The surface that the binder covered on the bacterial HPF/RaiA family ribosome-associated protein was an exposed face of β-sheet, together with an adjoining loop and the end of a helix. Small hydrophobic side chains lay there among charged and polar ones.

The target sequence was: MLVQVNRDRNIEGSAALAERVEATLREALDRFSNRITRIEVHLSDHNSAKGGANDKRCVLEARLAGLKPIAVSHEAPTIWQAVDGATRQLERSLDSTLGRLRDR

The starting design, a 75-residue minibinder, was: NEYAYPGDVELTVYGTEDDARRAALEELKKLGYADYKVVITAFFAQDGKYLFKVWVFDKDLGVFLPVIVIELKPQ

Predicted starting complex, target first:
Amino acid sequence: MLVQVNRDRNIEGSAALAERVEATLREALDRFSNRITRIEVHLSDHNSAKGGANDKRCVLEARLAGLKPIAVSHEAPTIWQAVDGATRQLERSLDSTLGRLRDR
Amino acid sequence: NEYAYPGDVELTVYGTEDDARRAALEELKKLGYADYKVVITAFFAQDGKYLFKVWVFDKDLGVFLPVIVIELKPQ
């Protein structure tokens, strides 16, 4: 499973941020590693009010072996909350979506 | 294009990021997605192209599915 982290210009980041995001995703999605070929992570910051808005967004694009890609999106006050929320959504969606797609 | 899937609409837009976002919304309307929940991801591809991928929410699957890929080029 390949993980690529893409950051919007408004997101302060480093190699350490990208590595930590990758490690978090690999740990959380390990049970799907034979179905997921690639995860694209898109981190962004929207023009919201200071300090209180859910202005960080994480989009996870999952490329699936032999299937159409899917994506999930979560917004939160911090990058890490956005990543955690999107990861939870992807887990739930993969459980449901892979079951439906395979039955065909 | 390695980021486009069968059935995706591929567009080239010359201008700004706002031009690409407007083109995405206009194309979504033409395709019948005017009332859908939408996400747009903007990123540099491995070949250096600046891409906008456009996704629409599928209520039955509970996930976003890809519909449009836009390459943004400066004027």

All structures and binding outcomes described here came from computational prediction, and none was measured. Each mutant was made from, and compared with, the current lead, which at first was the starting design.

Phe43Val altered a residue in the binder's second strand that rested against target His42. Predicted affinity was essentially unchanged, and the mutation was not kept. Valine only grazed target Gln4 and Glu40, suggesting that the ring contributed little in this pose.

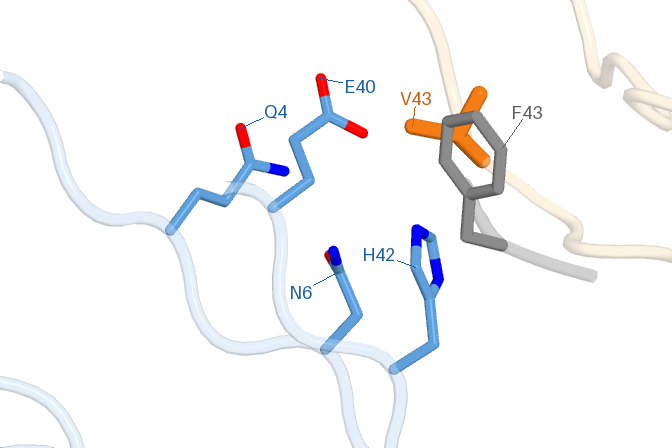
Phe43Val near target Gln4, Asn6, Glu40 and His42, with the old side chain gray, the new one orange and target residues blue. Each close-up shows one of several predicted models, with close polar atoms joined by dashes; some don't hold up in repeat predictions, and the text doesn't count them.

Tyr5Asp replaced a binder loop residue that lay against target Pro69. The change was computed to be neutral, leaving the current lead in place. Aspartate kept the proline contact and formed a salt bridge with target Arg63, which may only have offset the loss of the ring.

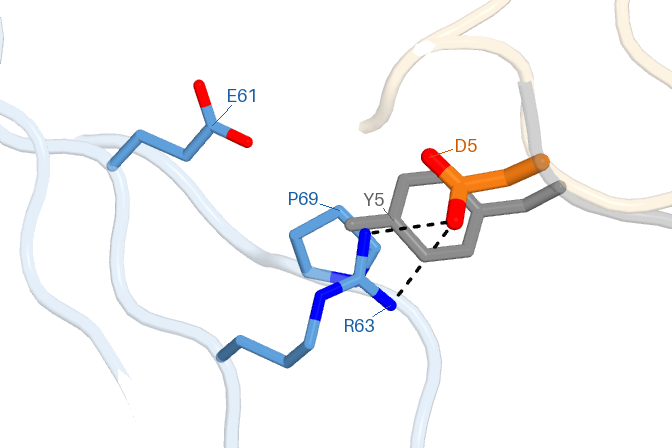
Tyr5Asp beside target Glu61, Arg63 and Pro69.

Val39, in the binder's second strand, touched target Val59. Val39Trp gave a predicted loss and was discarded. Tryptophan met target Ser73 and the pose shifted: binder Glu2 and Tyr3 gained hydrogen bonds, but binder Thr41 left target Val59, and binder Trp55 left target Glu61 and Pro69. The indole was probably too bulky for the original arrangement.

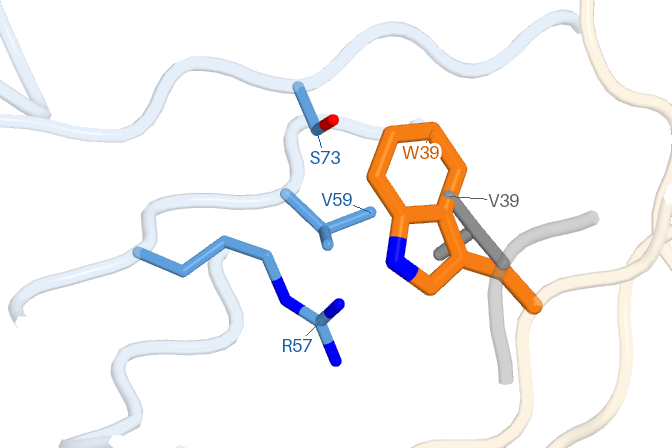
Val39Trp with target Arg57, Val59 and Ser73.

Asp60Glu lengthened a binder loop residue that made a backbone hydrogen bond to target Arg100. No appreciable change in affinity was expected, and aspartate was retained. The bond persisted, plausibly because it did not depend on side-chain length, while binder Glu2 added a backbone hydrogen bond to target Arg63.

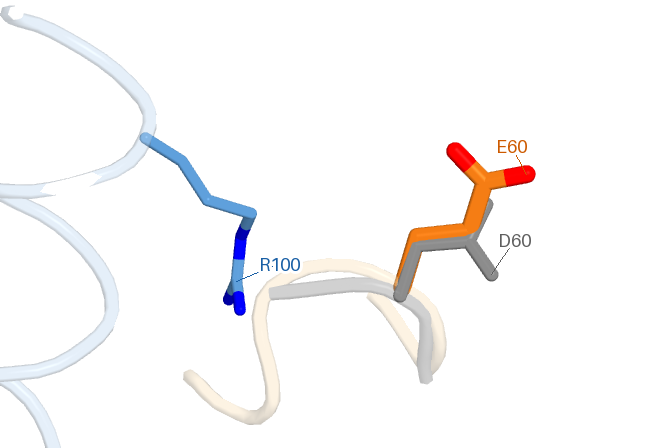
Asp60Glu next to target Arg100.

Trp55, in the binder's third strand, spread across target Glu61, Pro69, Ile70 and Ala71. Trp55Asp was computed to be strongly unfavorable and was rejected. The mutant could not be placed reliably on the target, probably because a broad packing surface had given way to a small acid near target Glu61.

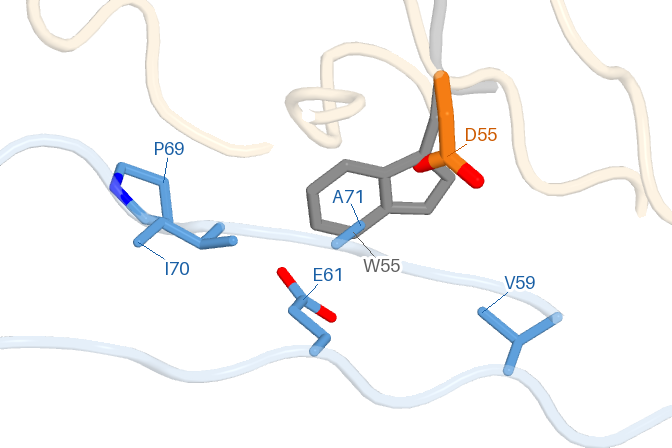
Trp55Asp with target Val59, Glu61, Pro69, Ile70 and Ala71.

Tyr5Thr put a small polar residue where the binder's tyrosine met target Pro69. There was neither a predicted gain nor a loss, so the current lead stood. Threonine still reached the proline, apparently an adequate substitute, and binder Glu2 formed a backbone hydrogen bond to target Arg63.

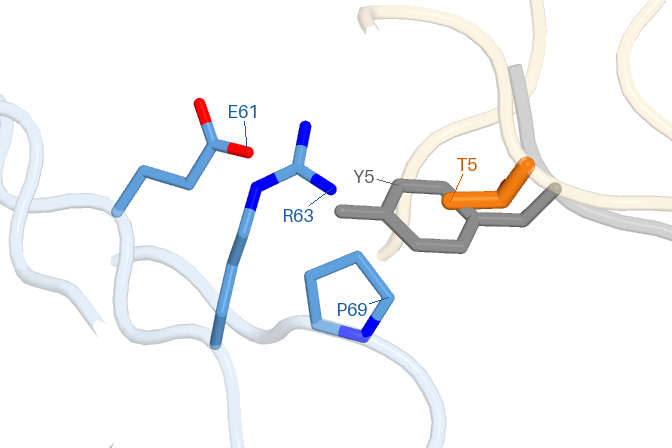
Tyr5Thr near target Glu61, Arg63 and Pro69.

Pro66Met changed the residue in the binder's fourth strand that sat against target Pro69. It was expected to reduce affinity greatly and was not pursued. No dependable bound arrangement emerged. Proline's compact, rigid ring may have provided a fit or backbone shape that a flexible chain could not.

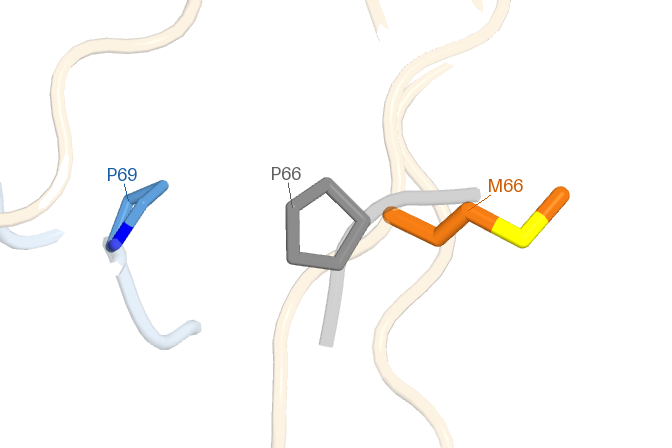
Pro66Met near target Pro69, with the mutant superimposed on the earlier design's pose.

Tyr5Ile placed a branched hydrophobic residue at the binder loop's contact with target Pro69. Computed affinity stayed about level, and the mutation was not adopted. Isoleucine touched the proline as aspartate and threonine had, implying that this contact was indifferent to side-chain chemistry in the starting pose.

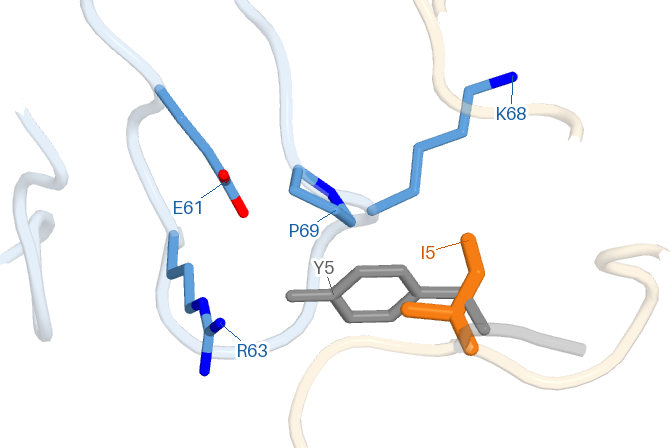
Tyr5Ile with target Glu61, Arg63, Lys68 and Pro69.

Leu61, in a binder loop, leaned on Arg100 of the target helix. Leu61Phe was computed to be unfavorable, and leucine stayed. Phenylalanine lay against the same arginine, so the contacts did not explain the difference.

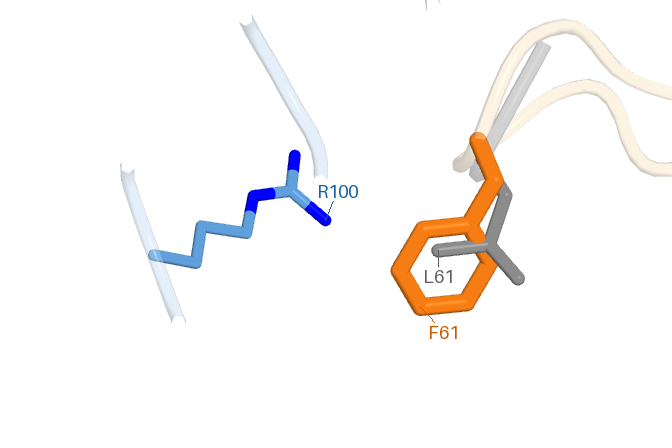
Leu61Phe beside target Arg100.

Pro66Glu introduced a charge where the binder's proline met target Pro69. A large predicted loss ruled it out. Glutamate found no stable partner, and the binder moved, gaining contacts with target Glu40 and Val72 but losing those from its Trp55 to target Ile70 and its Asp60 to target Arg100. As with methionine, removal of the rigid ring was a likely cause.

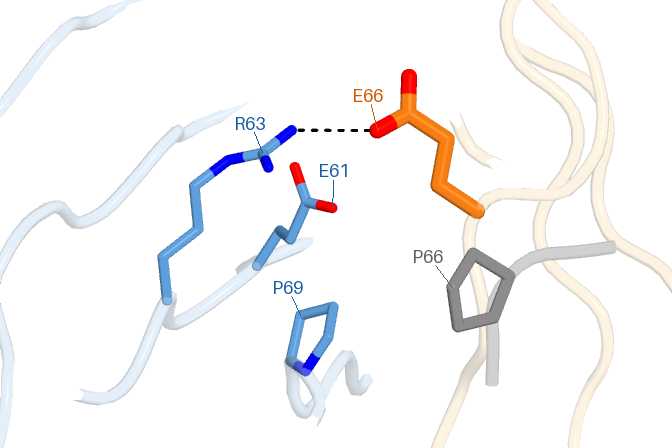
Pro66Glu with target Glu61, Arg63 and Pro69.

Lys53, in the binder's third strand, formed a salt bridge with target Glu61. Lys53Tyr was expected to reduce affinity and was set aside. Tyrosine merely brushed target Glu61 and Arg63, and its neutral ring presumably could not replace the charge pairing.

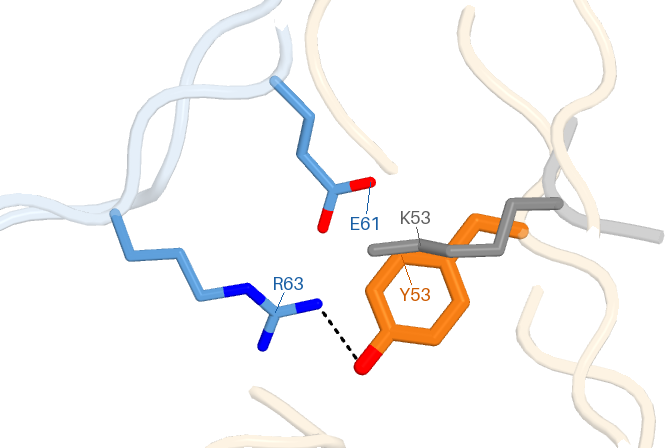
Lys53Tyr near target Glu61 and Arg63.

Val39Met lengthened the binder side chain facing target Val59. The result was a predicted loss, and valine remained. Methionine preserved that contact, and the binder made new ones with target Glu40, Arg57 and Glu61, but its Trp55 parted from target Pro69 and Ile70. Both larger residues tried here thus seemed to disturb the seating of Trp55.

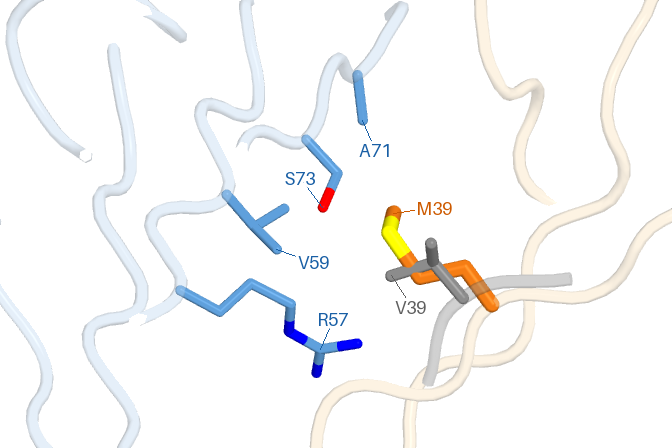
Val39Met with target Arg57, Val59, Ala71 and Ser73.

Phe64, in the binder's fourth strand, lay against target Ala71 and shared a main-chain hydrogen bond with it. Phe64Gly was computed to be favorable, and this mutant became the current lead. Glycine kept the hydrogen bond while the pose shifted. Binder Glu2 gained a backbone hydrogen bond to target Arg38, and binder Tyr3 bonded to target Asn6 and settled against Glu40. Meanwhile, binder Val39 and Thr41 left target Val59, and Thr41 also left target His42. Removing the ring may have let the sheets meet more comfortably, since similar new hydrogen bonds had not sufficed in Val39Trp.

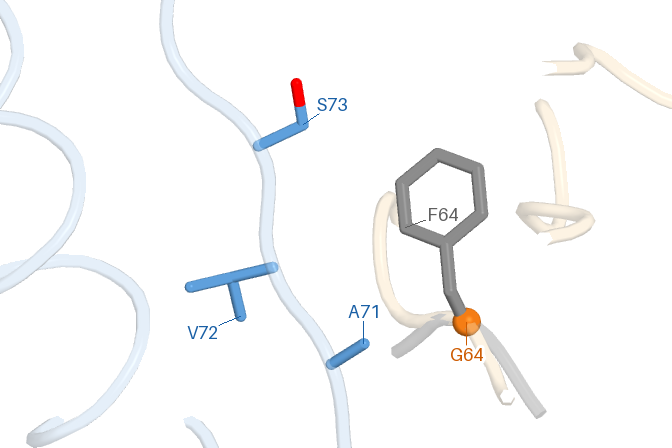
Phe64Gly alongside target Ala71, Val72 and Ser73.

Phe57, in the third strand of the current lead, covered target Ala71, Val72 and Ser73. Phe57Val brought a predicted gain and was carried forward with Phe64Gly. Valine had no persistent contact of its own, and binder Pro66 lost a contact with target Glu61, but the binder's second strand engaged more fully. Its Ile40 made a backbone hydrogen bond to target Arg57, its Thr41 returned to target His42, and its Phe44 paired main chain to main chain with target Arg7. The smaller side chain probably allowed this strand to approach.

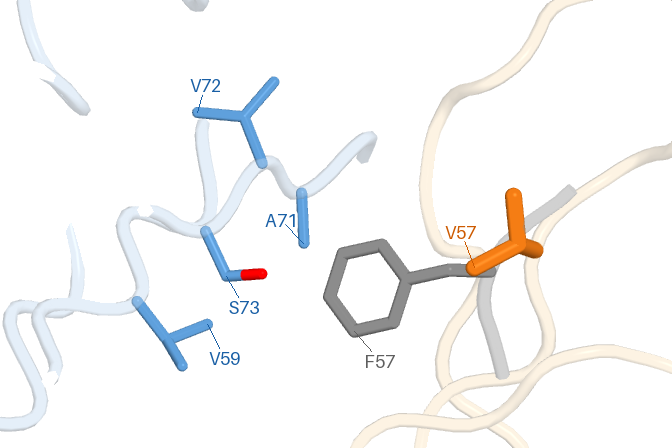
Phe57Val with target Val59, Ala71, Val72 and Ser73.

Phe43Leu replaced a binder ring that now rested on target Asn6 and His42. It was expected to reduce affinity sharply and was dropped. Leucine scarcely reached target Asp8. Although binder Trp55 gained packing against target Glu61, the second strand lost its hydrogen bonds to target Arg57 and Arg7, and binder Phe44 left target Asp8. The ring, dispensable when valine was tried in the starting design, appeared to brace this strand in the newer pose.

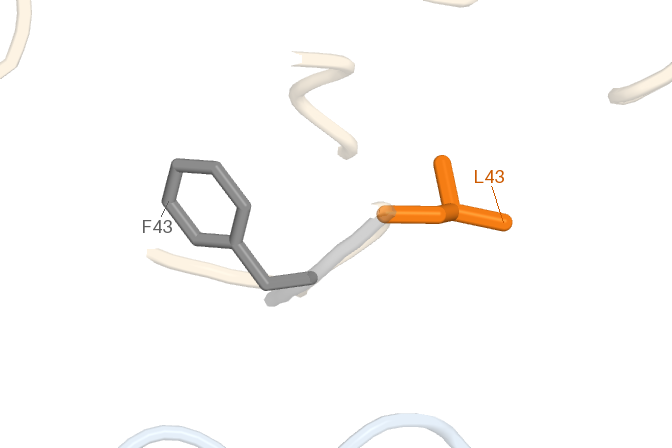
Phe43Leu with the old binder overlaid on the new pose and no target residue near enough to draw.

Tyr3, in the binder's N-terminal loop, hydrogen-bonded to target Gln4 and Asn6 and lay against Gln4 and Glu40. Tyr3Gln produced a large predicted loss and was not kept. Glutamine held no lasting contact, and binder Tyr5 disengaged from target Glu61 and Arg63, though new contacts arose with target Arg9, Arg63 and Lys68. A polar group without the ring seemed unable to hold the loop in place.

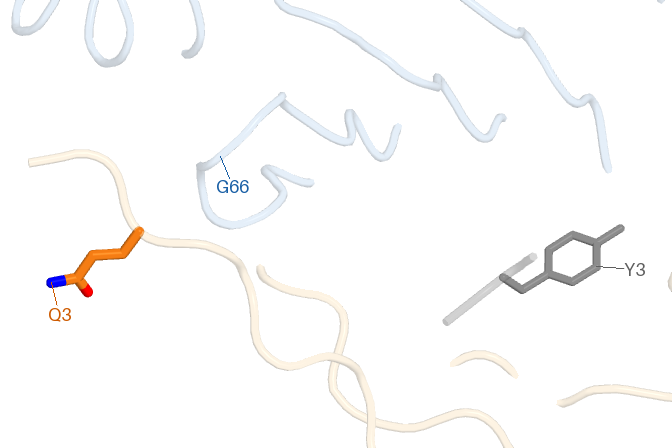
Tyr3Gln near target Gly66, with the old binder overlaid on the new pose.

Lys53Trp exchanged the binder lysine that by now bridged target Glu40 and Glu61. It was computed to be highly unfavorable, and the current lead was retained. The mutant had no well-defined position on the target. Together with Lys53Tyr, this suggested that the acidic patch called for a flexible, positively charged partner.

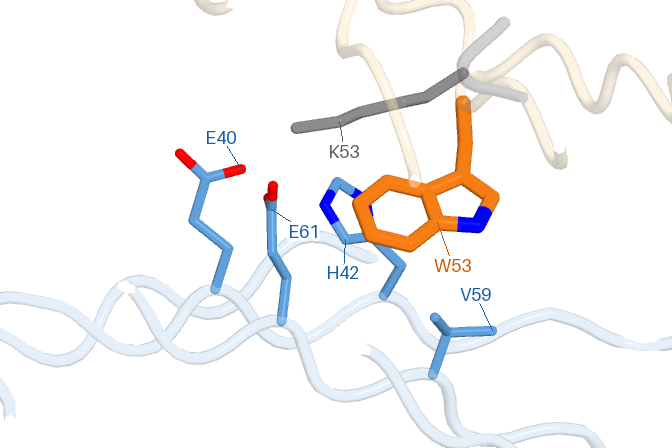
Lys53Trp with target Glu40, His42, Val59 and Glu61.

Tyr3His substituted a smaller ring for the binder tyrosine engaging target Gln4, Asn6 and Glu40. The mutation was expected to reduce affinity and was not adopted. Histidine, like glutamine, failed to stay in contact, and binder Tyr5 again lost target Glu61 and Arg63. Tyrosine's reach and hydroxyl probably mattered in addition to its aromatic character.

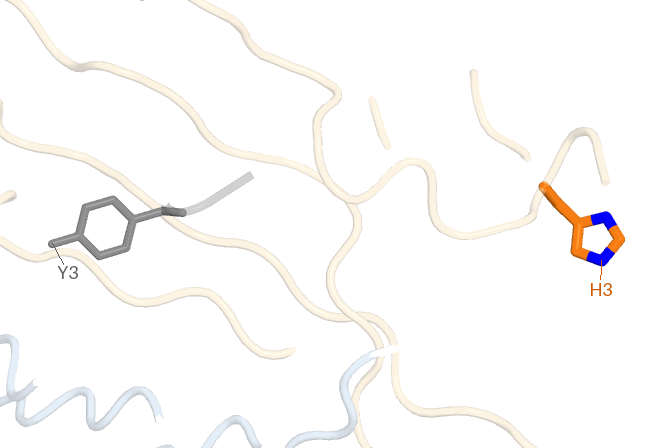
Tyr3His with the old binder superimposed on the new pose and no target residue within drawing distance.

Trp55Ala shortened the binder side chain that now lay over target His42, Val59 and Ala71 and hydrogen-bonded to Glu61. The predicted loss was large, and tryptophan stayed. Alanine made no sustained contact. Because a neutral replacement fared poorly, as aspartate had, the missing indole was the likeliest common cause.

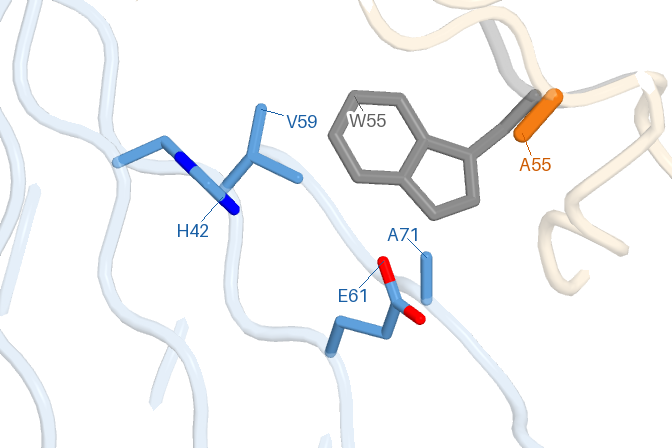
Trp55Ala with target His42, Val59, Glu61 and Ala71.

The best design overall combined Phe64Gly and Phe57Val, giving a large predicted gain over the start and a confidently modelled interface. Its sequence was: NEYAYPGDVELTVYGTEDDARRAALEELKKLGYADYKVVITAFFAQDGKYLFKVWVVDKDLGVGLPVIVIELKPQ

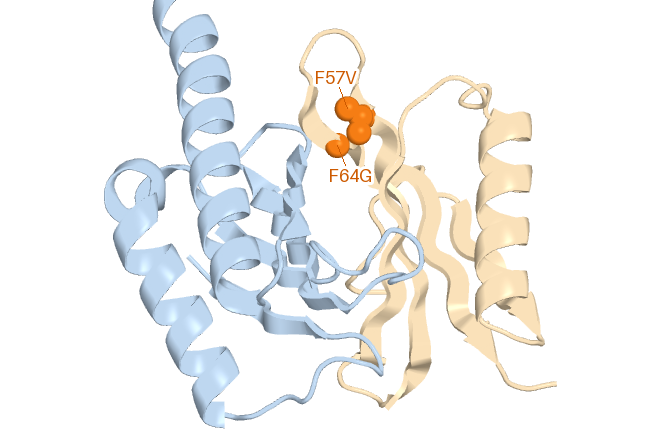
The final complex, with the target pale blue, the binder pale orange and the Phe57Val and Phe64Gly sites as orange spheres.

The predictions favored a binder with Trp55 across target His42, Val59 and Ala71, and a positive Lys53 between target Glu40 and Glu61. Around this center, they favored a rigid Pro66 against target Pro69 and, in the final pose, Tyr3 at target Gln4 and Asn6 and an aromatic Phe43 over target Asn6 and His42. Main-chain hydrogen bonds from binder Phe44 and Gly64 to target Arg7 and Ala71, respectively, tied down the flanks. Smaller residues were preferred to phenylalanine at binder positions 57 and 64, apparently because they let other parts of the interface close, while position 5 was tolerant, at least in the starting pose. The predictions argued against enlarging binder Val39 or Leu61, putting an aromatic residue in place of Lys53, or giving up the rings of Tyr3, Phe43, Trp55 or Pro66.